# A minibinder at the strands and loops of a YmaF family protein

The target, a YmaF family protein from Bacillota, or possibly one domain of it: MEEIIMGKKYCEEKCQNPYYHVHSYAIYTQVDDCHRHIIRGVTSPAPDTPGHKHDFEGTTSCNEGHTHCYHGCTEKPKYMCNGHIHDFCGKTSCDEGHKHRYQGTTDRDRRSFCR

The starting binder, 89 residues long: SRKEVLKELLEAMIEAVLELAKKGESVSPSEVYNAFKGLFGKYKKAFEGMSDKEFFKVMGKFFSAIYKKAKKNPAALLVFALMMEASKQ

Structure prediction before any mutation:
């Protein structure tokens, strides 16, 4: 009796097929050298498995005549009732003699609409 | 061969993302969904007999490759994000 119940529970967990997804993000960097930039983009795809993370990279908005590059990896997911988010932080490349720190949170994972 | 058909599909998906990106913010989710669904319909023979695990792995490789092509173009990233929403099977 107990083995049948555990077998069904174990099978259901093993049969779940995690979906690939991405997150969008849009944040300001911290102010440095009297200005800031926008970091906007979409993360790398990853399956929705326990502890998953996403890579991100891009080029900031052009402000004060220049841009910065950035790249990094998000934190683990923070789940909510209908999805999850990821915190992220880092530093941009050094351009024009300075760099910017940034921290933020992605938008909730993009999921298919209910049909 | 399956490998050749899958390569053609990937190339068609990348081309579709880049072409739809030319519309910028005027691209609609339904346009992206219909393009994606159409490509999978056209190439569905490549997936016949494929296990769920293999399909999942192939799609992961496809999404990674498409992301690499889209990541430096903000309009293409938007199309890619909409494609990810539409890719539920």
């Amino acid at each position: 009796m107990e083995e049948i119940i555990m077998g069904k529970k174990y099978c259901e967990e093993k049969c779940q097929n995690p979906y690939y997804h991405v997150h969008s993000y849009a944040i300001y960097t911290q102010v440095d050298d009297c200005h800031r930039h926008i970091i906007r983009g979409v993360t790398s795809p990853a399956p929705d498995t326990p502890g998953h993370k996403h890579d991100f990279e891009g080029t900031t908005s052009c402000n004060e005549g220049h841009t910065h590059c950035y790249h990094g990896c998000t934190e683990k997911p923070k789940y909510m009732c209908n999805g999850h988010i990821h915190d992220f932080c880092g530093k941009t490349s050094c351009d024009e003699g300075h760099k910017h720190r940034y921290q933020g949170t992605t938008d909730r994972d993009r999921r298919s609409f209910c049909r | 061969s399956r490998k050749e058909v899958l390569k053609e599909l990937l190339e068609a998906m990348i081309e579709a993302v880049l072409e739809l990106a030319k519309k910028g913010e005027s691209v609609s989710p339904s346009e992206v969904y219909n393009a994606f669904k159409g490509l999978f319909g056209k190439y569905k023979k490549a997936f016949e007999g494929m296990s769920d695990k293999e399909f999942f792995k192939v799609m992961g490789k496809f999404f990674s490759a498409i992301y690499k092509k889209a990541k430096k173009n903000p309009a293409a990233l938007l199309v890619f994000a909409l494609m990810m929403e539409a890719s539920k099977q």

The site combines strand residues of the target, including V42 and E57, with loops carrying N17 to V22, T43 to P45, and R110. The binder faces it with helices 3 and 4. All structures and binding outcomes here come from prediction, and none has been measured.

Each step makes one swap in the baseline, the best design so far. A swap is carried forward only when it improves on that baseline.

## Charged contacts with target R110 and E57

Step 1 is E85W, on helix 4, replacing a glutamate that forms a salt bridge with target R110. Introduced into the baseline, it produces no net change in predicted binding. The binder shifts, and W85 still rests against R110. Its broad ring may make up for the lost charge pair.

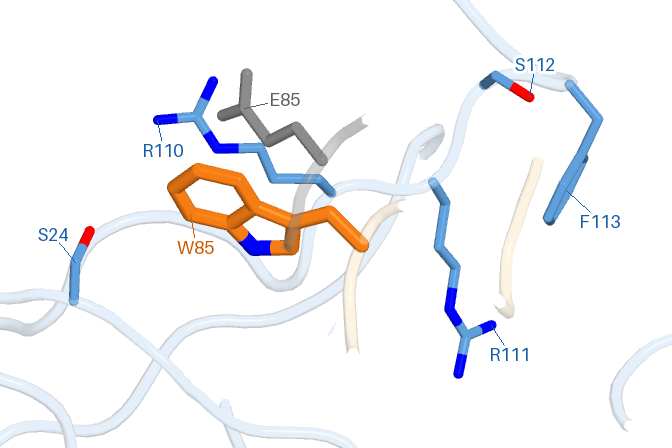
E85W near target R110 to F113, with the old side chain gray, the new one orange and target residues blue. These views use one predicted model apiece and draw its polar contacts as dashes; the discussion ignores those that don't recur across predictions.

Step 2 is K71S, on helix 3, where the lysine pairs with target E57. It yields a binder predicted to grip less firmly than the baseline. S71 hydrogen-bonds to E57 in a shifted pose, which suggests that a short, neutral donor cannot replace lysine's reach and charge.

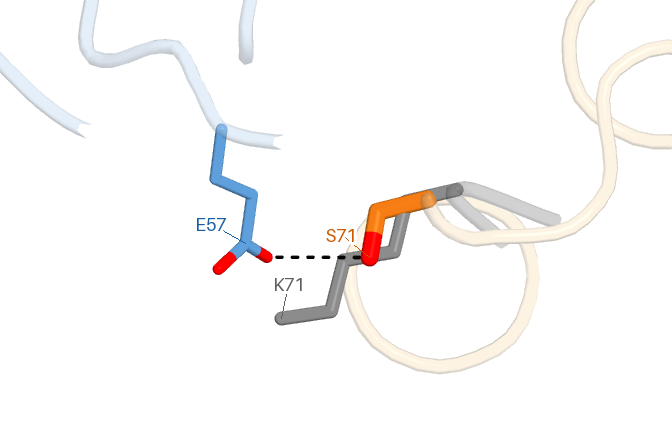
K71S beside target E57.

## Packing at target V42 and Y20

Step 3, L77F, enlarges a helix 4 leucine that lies against target V42. Against the baseline, the prediction is far worse. No reliable binding arrangement emerges, so there are no new contacts to read. The rigid ring may be too bulky here.

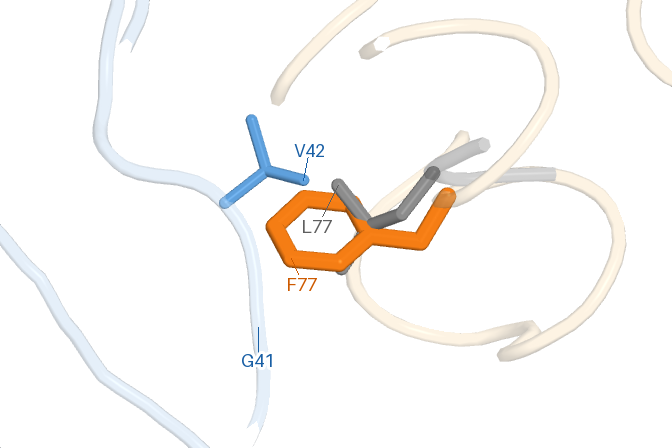
L77F near target G41 and V42, with the variant laid onto the earlier design's pose.

Step 4, F56I, removes a helix 3 ring that covers target N17, P18 and Y20. In the model, this appears to compromise binding. The binder moves and I56 only grazes those residues, probably because a shorter, branched side chain cannot span the loop.

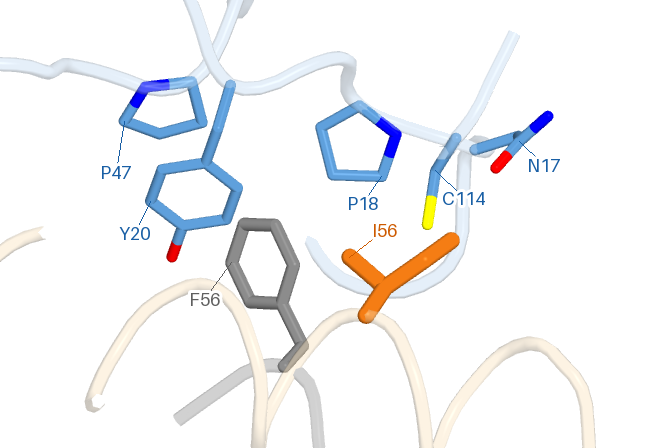
F56I beside target N17, P18 and Y20.

## The target's strands and R110

Step 5, K71H, returns to the lysine paired with target E57. With this swap, the binder is expected to bind worse than the baseline. Its placement is uncertain, but histidine is shorter and mostly uncharged at neutral pH, so it probably cannot sustain the salt bridge.

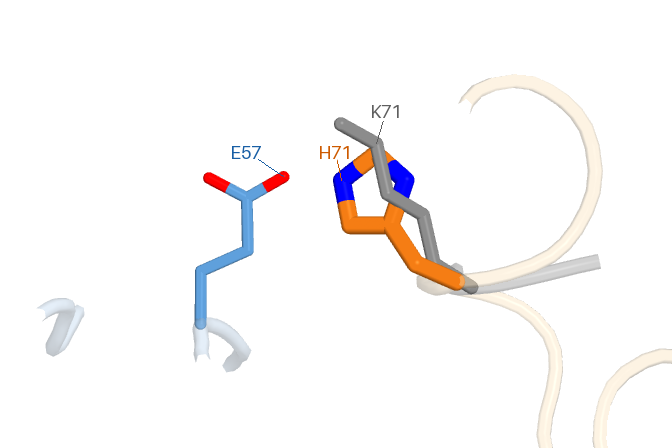
K71H beside target E57.

Step 6, E85H, again replaces the glutamate bridged to target R110. Predicted affinity is essentially unaltered. Like tryptophan, H85 stays against R110, suggesting that packing can stand in for charge on this baseline.

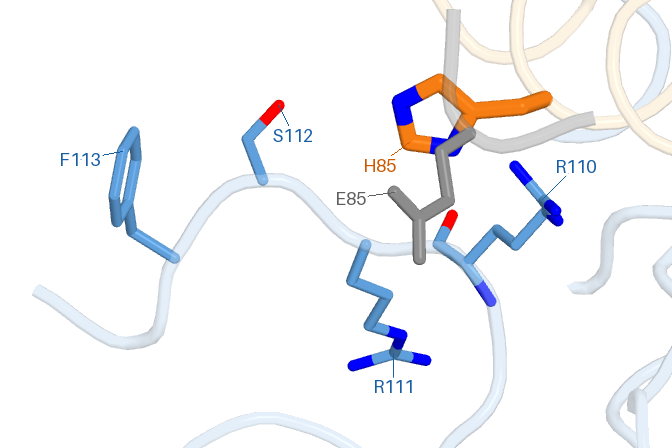
E85H near target R110 to F113.

Step 7, L77Y, replaces the leucine on target V42 with tyrosine. It produces a large loss in predicted binding, and the model finds no dependable pose. Two aromatic swaps now agree, pointing to a space that suits leucine's size and shape.

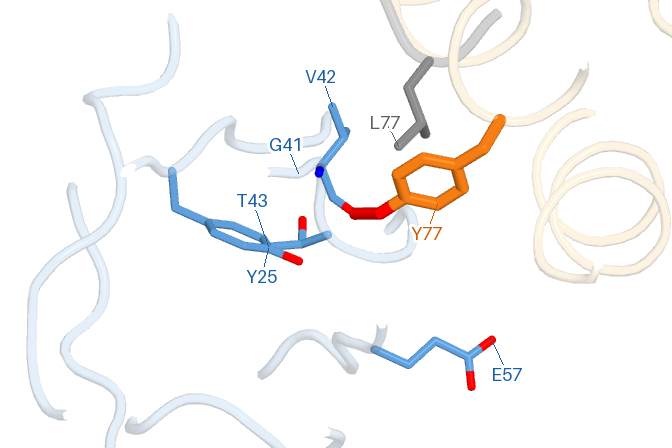
L77Y near target Y25, V42 and E57.

Step 8, L78E, changes the neighboring helix 4 leucine, which has no consistent target contact. The resulting binder is predicted to grip far more firmly and becomes the baseline. E78 forms a salt bridge with target R110. Arginine can engage more than one carboxylate, so an idle position has probably become an extra anchor.

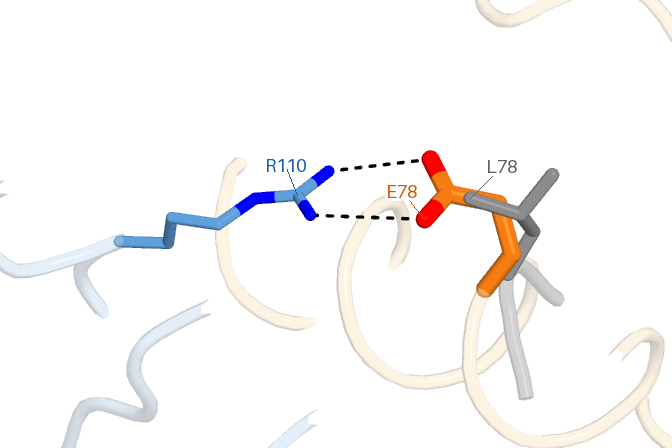
L78E beside target R110.

## The loops around target Y20 and F113

Step 9, F63S, removes a helix 3 ring that sits against target Y20, P45 and S112. Compared with the new baseline, the prediction is worse. S63 keeps only P45, although binder M83 picks up target F113. A small polar group likely leaves the space between these loops underfilled.

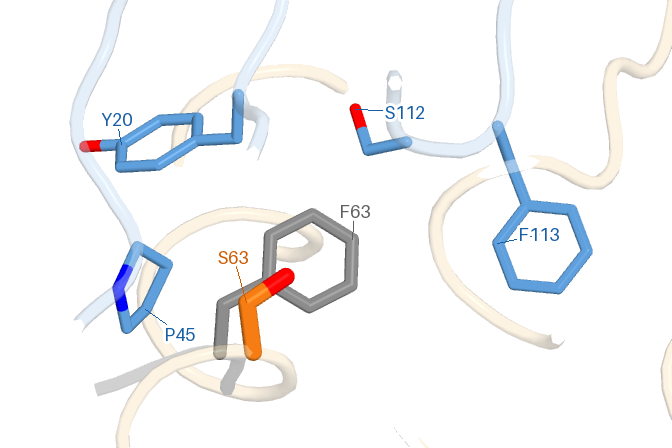
F63S among target Y20, P45, S112 and F113.

Step 10 is M84E, on helix 4. The methionine nestles against target Y20, H21, V22 and S112, and shares a backbone hydrogen bond with S112. The swap appears to compromise modelled binding severely. No trustworthy pose remains, plausibly because burying a charge among largely nonpolar neighbors is costly.

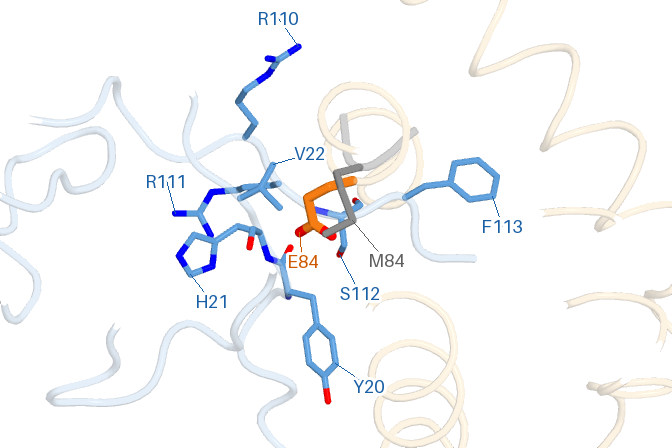
M84E near target Y20 to V22 and S112, with the variant laid onto the earlier design's pose.

Step 11, K88N, shortens a lysine near the end of helix 4 that has no regular partner on the target. With this swap, the binder is expected to bind better, so K88N joins L78E in the baseline. N88 lies against target S112 and F113. A compact, neutral amide may settle beside this loop more easily than a long, charged chain.

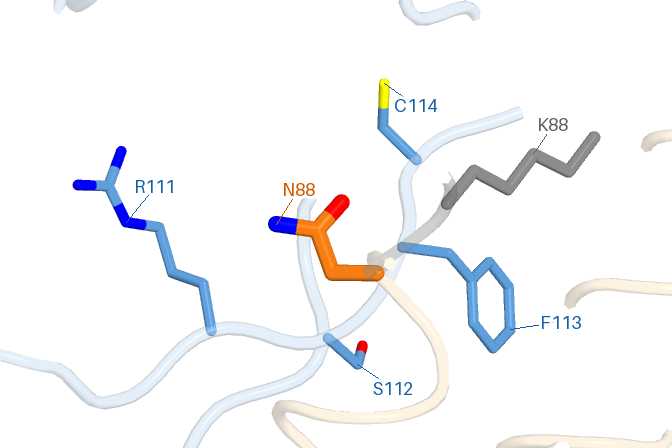
K88N near target R111 to C114, with the old binder laid onto the new pose.

Step 12, F55V, shrinks a helix 3 residue that now touches target F113 and R115. Predicted affinity falls. V55 makes no lasting contact, and the shifted binder loses the contacts of its D52, M59 and F63 with target R115, F113 and S112, respectively. The ring probably helps hold the target's C-terminal loop in place.

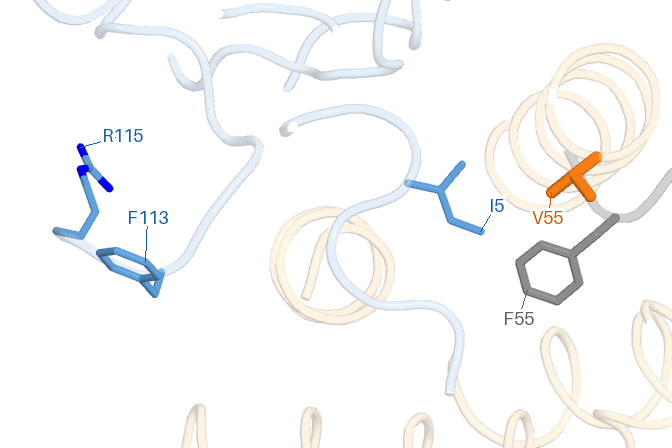
F55V near target I5, F113 and R115.

## In and around the salt bridges

Step 13, E78S, replaces the recently added glutamate that pairs with target R110. Introduced into the baseline, it produces a large loss in predicted binding. S78 has no stable partner, the pose changes, and binder D52 and F55 lose contacts with the target's C-terminal loop. This suggests that L78E helps through its carboxylate, beyond simply removing leucine.

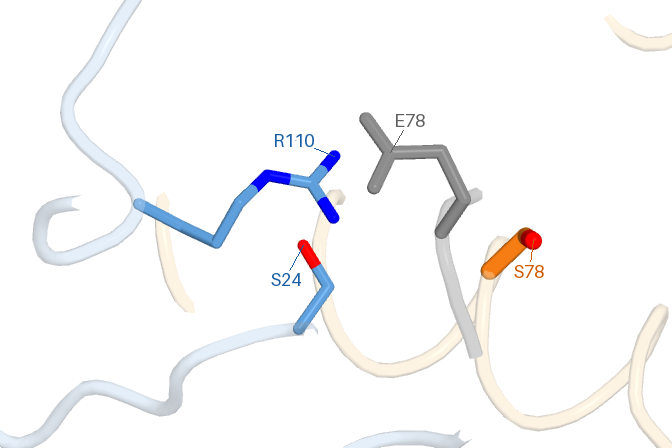
E78S near target S24 and R110.

Step 14 repeats K71H on the current baseline, where the lysine still bridges to target E57. It yields a binder predicted to grip far less firmly. H71 touches and hydrogen-bonds to E57, but the salt bridge is gone. Binder F56 and F80 gain contacts, while D52 and M59 lose target R115 and F113. As with serine, a hydrogen bond seems a poor substitute for the charge pair.

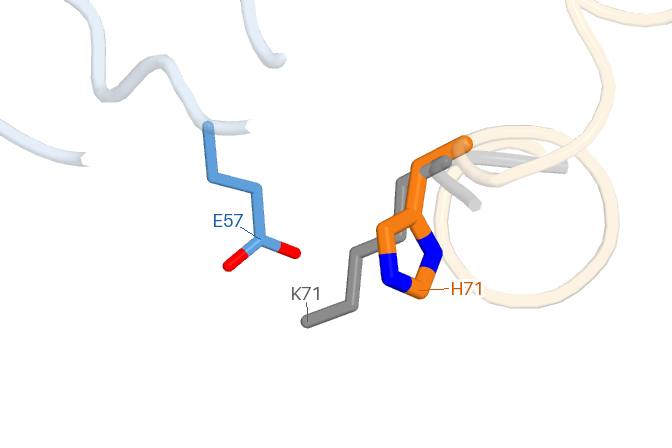
K71H beside target E57.

Step 15, E85I, replaces the other glutamate paired with target R110. Against the baseline, the prediction is far worse. I85 touches target R110 through F113 without a salt bridge. In the shifted pose, target F113 leaves binder F55 for P29 and Y33, and target R115 loses binder D52 and F55. Since tryptophan and histidine are tolerated in the starting design, lost charge alone is an incomplete explanation. Isoleucine's branched shape may matter, or this baseline may depend more on the loop's position.

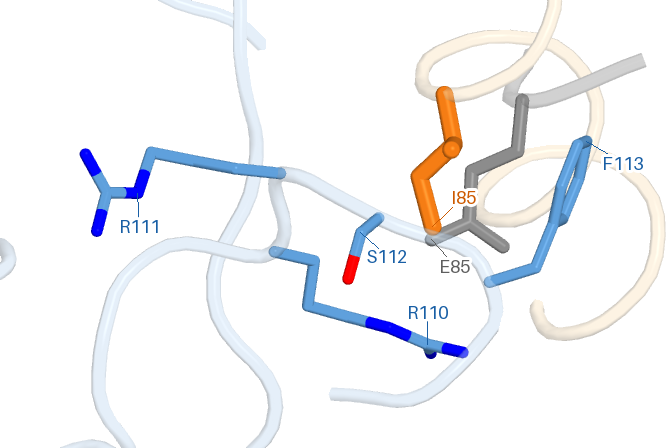
E85I near target R110 to F113.

Step 16, A81L, enlarges a helix 4 alanine tucked against target R110. In the model, it appears to weaken binding greatly. L81 meets target V22 instead, the binder shifts, and its D52 and F55 again lose their loop contacts, despite added hydrogen bonds elsewhere. Alanine's small size probably lets the helix sit close.

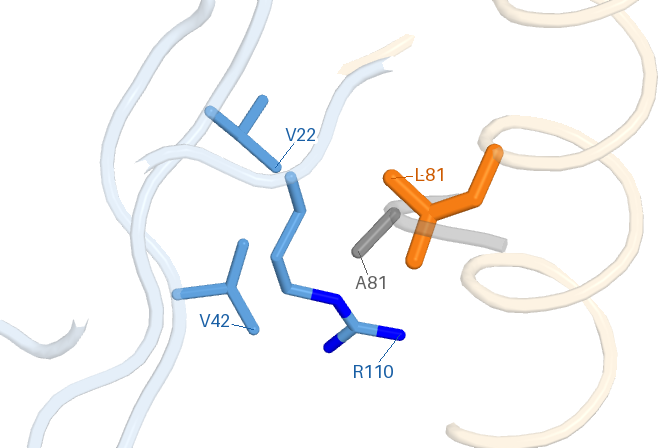
A81L among target V22, V42 and R110.

## The loop at target P18

Step 17, F56Y, adds a hydroxyl to the ring covering target N17, P18 and Y20. With this swap, the binder is expected to bind better, and the change is kept. Y56 retains those contacts, reaches target F113 and hydrogen-bonds to the backbone of P18. Unlike isoleucine, tyrosine preserves the flat packing surface, and its hydroxyl likely helps secure it.

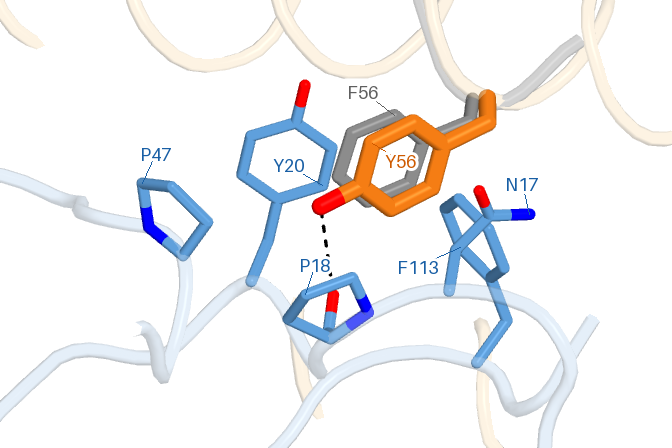
F56Y among target N17, P18, Y20 and F113.

## The whole interface

The best design carries L78E, K88N and F56Y, and is predicted to bind far better than the starting binder.

Its sequence: SRKEVLKELLEAMIEAVLELAKKGESVSPSEVYNAFKGLFGKYKKAFEGMSDKEFYKVMGKFFSAIYKKAKKNPAALEVFALMMEASNQ

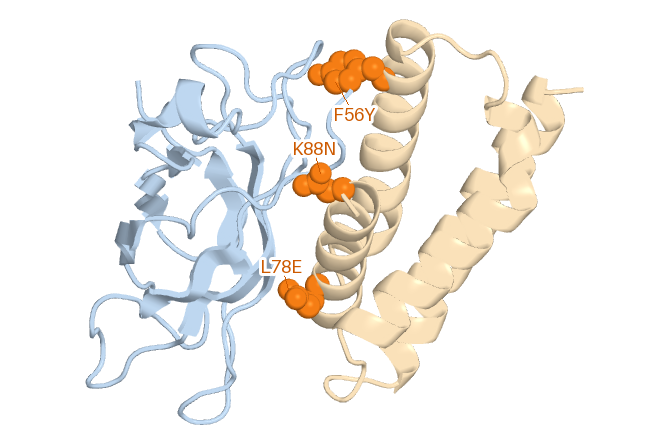
The final complex, with the target pale blue, the binder pale orange and the side chains changed by L78E, K88N and F56Y as orange spheres.

The predictions favor a binder that combines close nonpolar packing with salt bridges. On helix 3, they favor aromatic rings: F55 against target F113 and R115, Y56 along target N17, P18 and Y20, and F63 between target Y20 and P45. On helix 4, they favor leucine at 77 against target V42, a small residue at 81, and methionine at 84 against target Y20 to V22. Binder Y67 and F80 also touch target P45, though no swap tests them.

Among the binder's polar positions, the predictions favor lysine at 71 for target E57, glutamate at 78 for target R110, and a compact asparagine at 88 beside target S112. Glutamate is the safest choice at 85, where rings are tolerated in the starting design but untested afterward. They disfavor rings at 77, extra bulk at 81, a negative charge at 84, isoleucine at 85, loss of the charges at 71 and 78, and smaller side chains in place of the rings at 55, 56 and 63.